Substitutions in a minibinder against a class I SAM-dependent methyltransferase

The target was a class I SAM-dependent methyltransferase from Cyanophyceae.

Target sequence: MQRKWLFKWNKPKKVLWYSESEFDEVWKNRIAVMASYINISGTVADFGCGLMWLEPLLKPENSYLPIDYISRDSRTLVINLNVDLIPEINAEIAFLSGVLEYVEDVNNFICQLINRNFKKIILSYCTLEKFSNLNGRISLNWISHKSIFEILYLFSSKYNLVNIDDVNGNTIFVFDQKNV

Starting binder sequence: MTKEEKKEEIQELIKEIREKLKDKGDKEGLKELALIVKQVPKYSNDNPEIMEEAIKALKELLKQA

The predicted pose of the binder on its target:
């Protein structure tokens, strides 16, 4: 997808993710569906954890590591995904619900993510196929605009797609790390 | 490329990838390809830009096959 159209539009209203009112409870259903794909033990790194709606859904064999650009509680690993490099993270599962839409350089971010040795990556993304109106996407503060095939391509060197799903116009990708 | 030529290229790429995976006995790769192929008619909607992204992704999968 070419990016030259971004220069024609006014910037949308800034959302900083400080206030509970900035989080839509409808997202809880998407998080629940995504959580149902957690089928291995170990620590779940919850990127862009927000209000931590994933945590109560985890089974006893899964520990929780909240990651956000601001501290949500004393456990939060503070990372700004648009500025910081992804550090080594001691976790088996990466969970990214509604995150990639706000990442400026998705290609670089995914390149880093696939090199952090997660056994499983579960993410949601509203693809261009599901919502192609660029003005509408930008009005939601979405910075990235990718087709389903672009997402698949970016993971393909290190991960196998083992499931795909759809929740309220969001594509859910379930990736397992390649054994070789 | 016309819309019809893009559709033909997508099908040829899928066929070529499938043949390579079968020759290698790559059962997991064939399962993955099936998930991807199932998405093509669901998301393409005859949009030329989407077809071009599919072609690009399939060419990279072919290199990895």

All structures and binding outcomes described here were predicted computationally, and none was measured in an experiment.

The substitution K42->Y, in helix 2 of the binder, was disfavored by the calculation. K42 had sat near the like-charged target K130, but the mutant could not be placed reliably on the target, so its contacts offered no explanation. The starting design remained the template, meaning the best design so far, from which each mutant was made and against which it was judged.

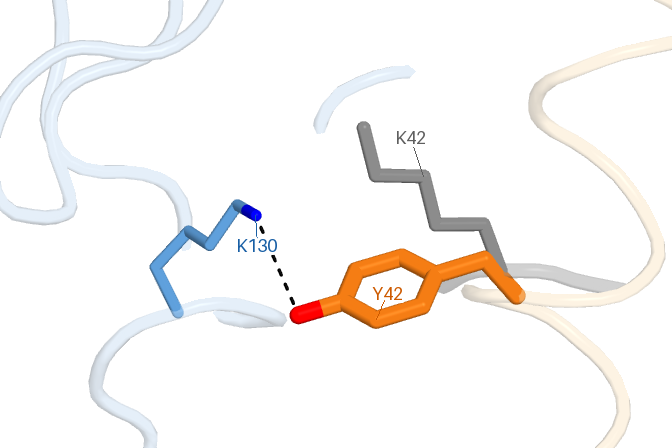
K42->Y beside target K130, with the old side chain in gray, the new one in orange and the target in blue. In every panel, a dashed line is a polar contact in that particular model; a bond that most other predictions lack is treated as absent in the text.

With K27->E and E28->A together in helix 2, the modelled interaction became stronger. Position 27 made no persistent target contact before or after, while A28 grazed target N160, which E28 had not engaged. So small a contact hardly explained the gain, and neither substitution could be credited alone. Both were carried into the template.

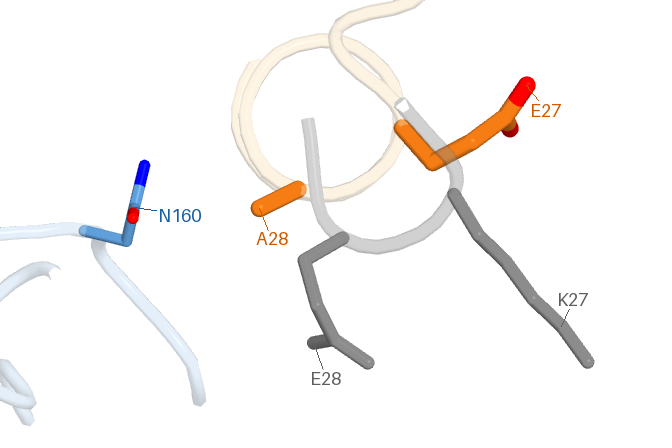
K27->E and E28->A, with target N160.

A57->G, in helix 3, weakened the modelled interaction and was discarded. The alanine had rested against target F149, whereas glycine only skimmed target F149 and Y153. Losing the methyl group probably cost nonpolar contact, and glycine may also have loosened the helix.

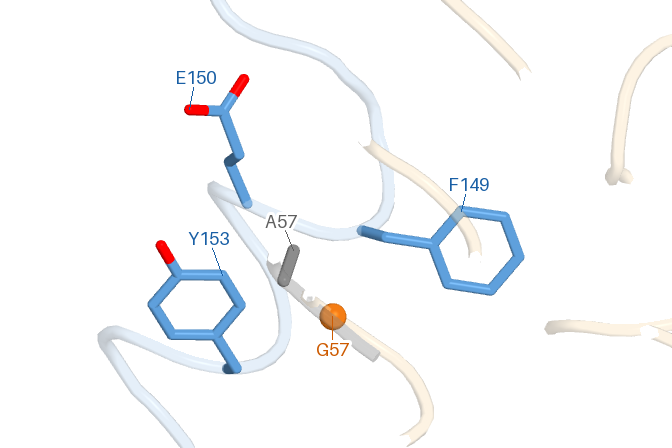
A57->G, with target F149, E150 and Y153.

The calculation was indifferent to E60->Q in helix 3, and the template was kept. Glutamate and glutamine both lay against target Y153, suggesting that this contact did not depend on a negative charge.

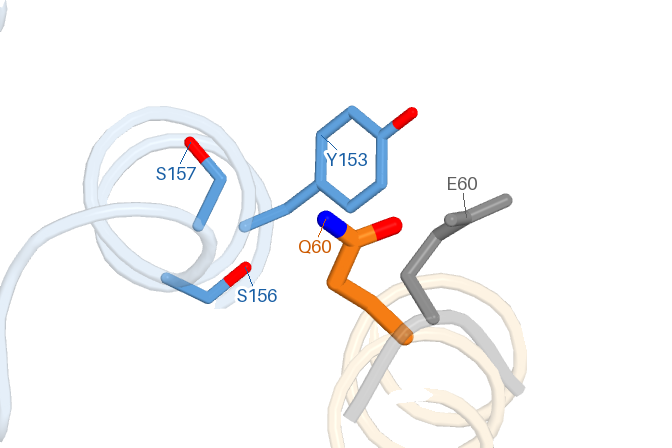
E60->Q near target Y153, S156 and S157, with the old binder laid onto the new pose.

E32->S, in helix 2, was strongly favored by the calculation. E32 had contacted target N160 and L161 and formed a hydrogen bond to the L161 backbone. Serine kept both the bond and the contact with L161, while binder A28 settled against target N160 and binder E53 reached target L128. A short, neutral side chain may have satisfied the backbone without the cost of confining a flexible, charged glutamate. This mutant became the template.

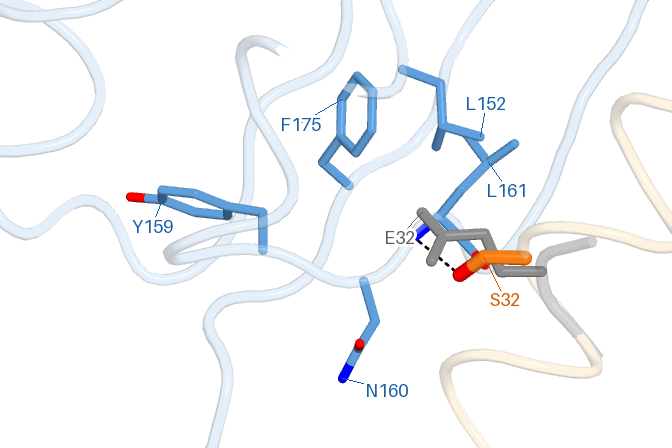
E32->S, with target L152, Y159, N160, L161 and F175.

Combining A54->G and L61->D in helix 3 gave a weaker modelled interaction, and neither was retained. Glycine kept only a trace of the alanine's contact with target F149. L61 had lain against target L152 and Y153, whereas aspartate formed a hydrogen bond to target S156. Binder L35 also lost target N163 and I164. The new bond apparently did not repay the lost nonpolar contacts, although the effects of the two substitutions could not be separated.

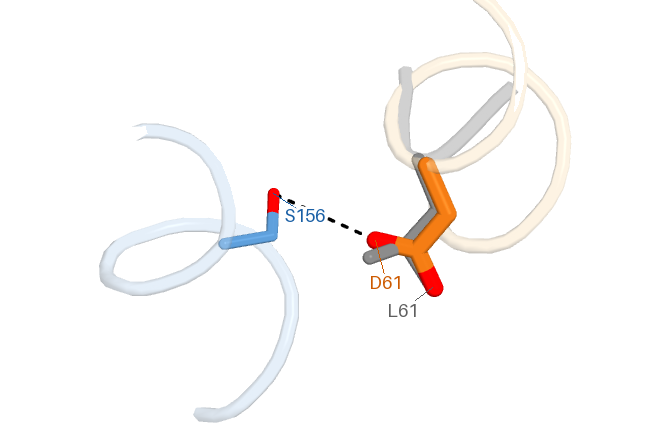
L61->D near target S156, with the old binder superposed on the new pose.

The mutant carrying Q39->Y in helix 2 and L61->S in helix 3 was strongly disfavored. Q39 had touched target I148 and I164, but tyrosine kept only I164. Serine gave up the leucine's contact with target L152 and scarcely reached Y153, and binder I36 lost target I148 and F149. Poorer coverage of this hydrophobic surface was a plausible cause, to which either substitution could have contributed. The template stayed as it was.

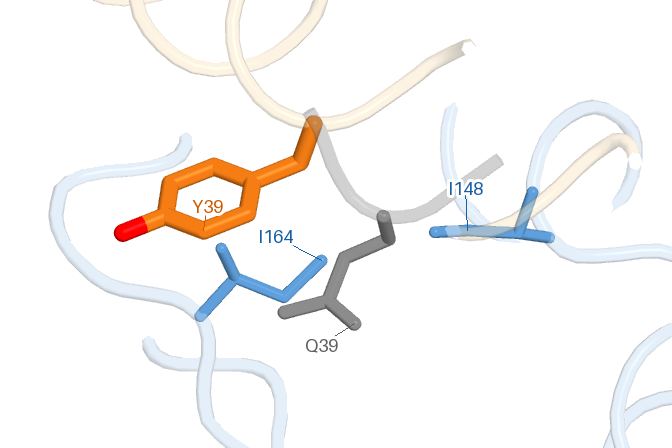
Q39->Y, with target I148 and I164.

E53->H, in helix 3, left the modelled interaction about as strong as before and was not adopted. E53 had touched target L128 and sat near the like-charged target E150, while histidine lay against target F149 and E150. The pose shifted, and the hydrogen bond from binder S32 moved from the backbone of target L161 to that of I164. Any relief of charge repulsion may have been offset by this rearrangement.

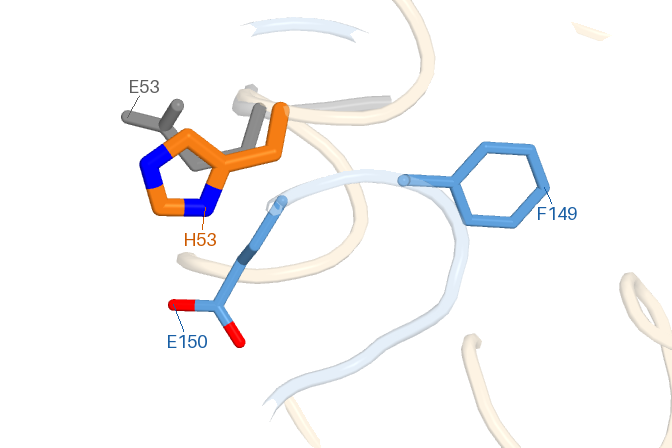
E53->H near target F149 and E150, with the old binder laid onto the new pose.

When A54->Y and L58->M were introduced together in helix 3, the modelled interaction became much weaker. Both positions still touched target F149, and the tyrosine also reached target S147 and formed a hydrogen bond to target E129. Elsewhere, binder L35 lost target I164 and binder I50 lost target S132. The bulky ring may have disturbed the surrounding fit, but a role for methionine could not be excluded. Both substitutions were dropped.

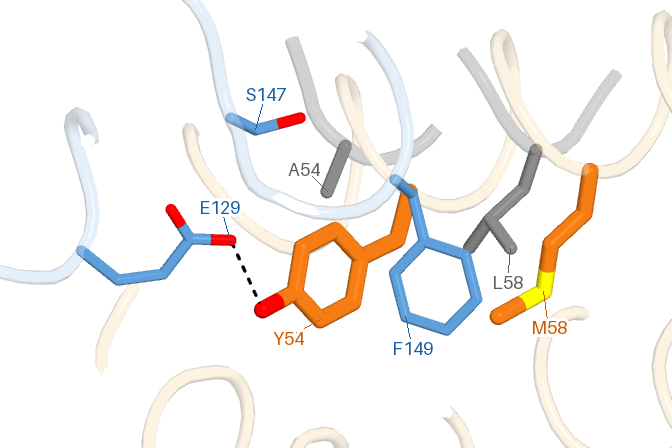
A54->Y and L58->M, with target E129, S147 and F149.

The calculation disfavored L61->W in helix 3, so leucine was retained. Where leucine had met target L152 and Y153, tryptophan found no lasting contact, and binder L35 lost target N163. Hydrophobicity alone thus seemed insufficient at this position, perhaps because the large, rigid indole could not fit where leucine did.

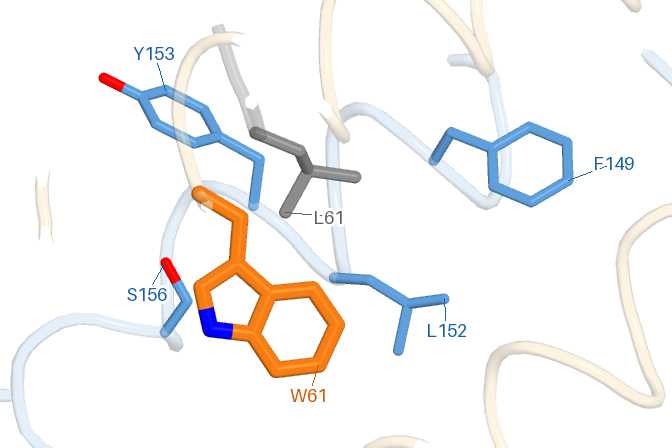
L61->W, with target F149, L152, Y153 and S156.

Pairing I14->M in helix 1 with L61->R in helix 3 greatly weakened the modelled interaction, and the template was unchanged. Methionine lost the isoleucine's faint contact with target F149. Arginine only brushed target Y153 and S156, in place of the leucine's closer fit against L152 and Y153. Binder L35 and I36 also lost target I164 and I148, respectively. A charged side chain probably suited the leucine's nonpolar site poorly, though its effect was not isolated.

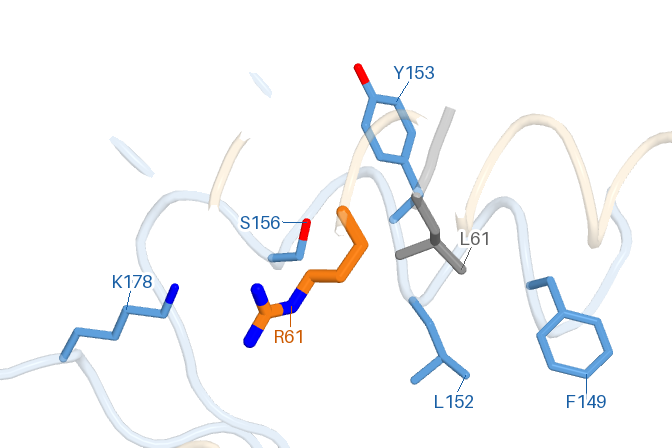
L61->R, with target F149, L152, Y153, S156 and K178.

A57->L, in helix 3, made the modelled interaction much stronger. In the template, alanine had touched target F149 and E150, whereas leucine spanned target F149, L152 and Y153. The pose shifted, bringing binder Q39 against target F149 and binder K42 into a salt bridge with target D166, although some contacts were lost, including that of binder I36 with target I148. Taken with the glycine result, this suggested that a larger aliphatic side chain filled the hydrophobic patch more completely. The substitution was carried into the template.

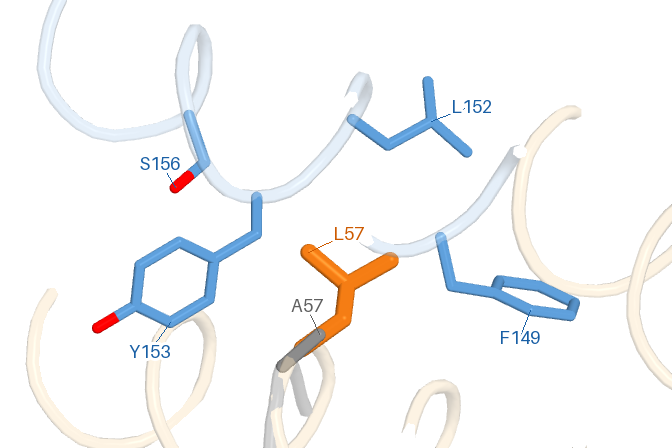
A57->L near target F149, L152, Y153 and S156, with the old binder superposed on the new pose.

K56->R, in helix 3, was neither favored nor disfavored, and lysine was kept. Both side chains leaned on target Y153, and the guanidinium group appeared to add little to what lysine already offered the ring.

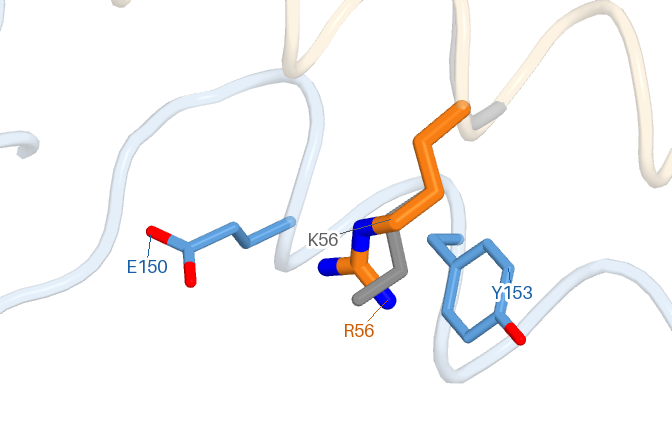
K56->R, with target E150 and Y153.

On the template that now contained L57, E53->H made no appreciable difference to the calculation. Glutamate had contacted target E150 despite their shared charge. Histidine preserved that contact and added a hydrogen bond to target S147. These seemingly better contacts did not account for the neutral result, and the substitution was not carried forward.

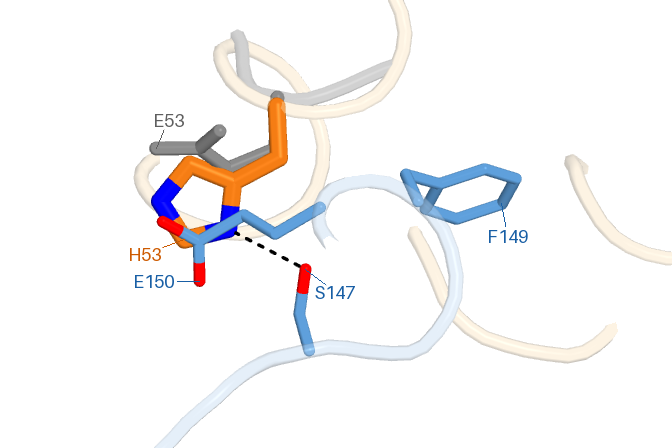
E53->H, with target S147, F149 and E150.

The modelled interaction grew weaker with V40->A in helix 2, so valine stayed. It had rested on target F149, which alanine no longer reliably reached. The hydrogen bond from binder Y43 to target K130 also disappeared, as did the close fit of binder Q64 against target S156. The branched side chain probably helped both to cover F149 and to steady the wider interface.

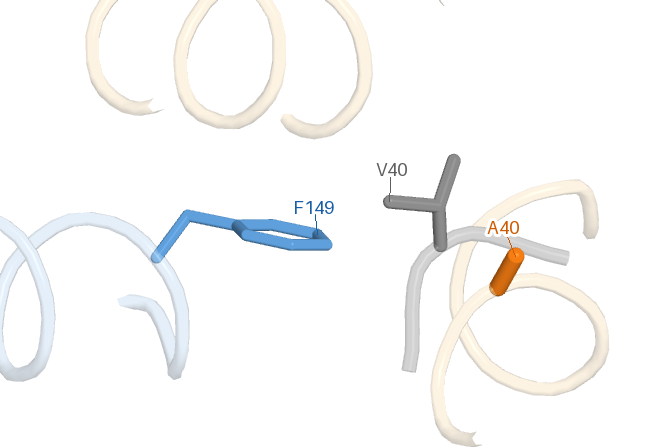
V40->A, with target F149.

E60->A, in helix 3, left the modelled interaction essentially unchanged and was not adopted. Alanine touched target Y153, as glutamate and glutamine had, implying that neither charge nor side-chain length mattered much here.

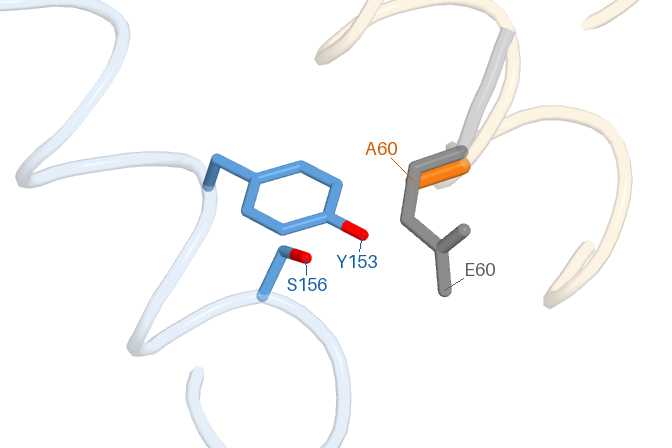
E60->A, with target Y153 and S156.

The best design overall carried K27->E, E28->A, E32->S and A57->L. The calculation strongly favored it over the starting design, and its interface was predicted with confidence.

Final binder sequence: MTKEEKKEEIQELIKEIREKLKDKGDEAGLKSLALIVKQVPKYSNDNPEIMEEAIKLLKELLKQA

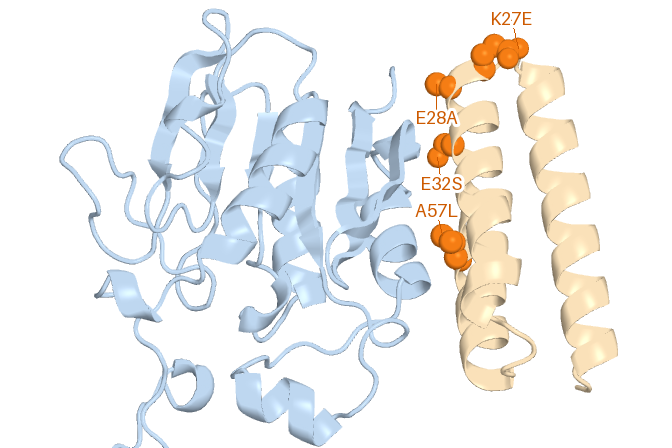
The whole final complex, with the target in pale blue, the binder in pale orange and the side chains that differ from the start as orange spheres.

Overall, the predictions favored a binder whose helices 2 and 3 covered the hydrophobic surface at target I148, F149, L152 and Y153 with well-fitted, mostly aliphatic side chains. Binder Q39, V40, I50, A54 and L57 surrounded target F149. Leucine was preferred to alanine, and alanine to glycine, at position 57, and valine was preferred to alanine at 40. Along the adjoining target strand, the predictions favored a small hydrogen-bonding serine at binder position 32 for the backbone of target L161, with binder L35 lying against target L161 and V162.

Polar links completed the modelled interface, joining binder K42 to target D166, binder Y43 to target K130, and binder Q64 to target S156 and K178, although only K42 among these was varied. Binder positions 53, 56 and 60 tolerated the substitutions tried without benefiting from them. The predictions argued against shrinking the side chains at 40 and 57, against tyrosine at 42 and against tryptophan at 61. With less certainty, because the evidence came from double mutants, they also argued against polar or charged replacements for L61, glycine or tyrosine at 54, and tyrosine at 39.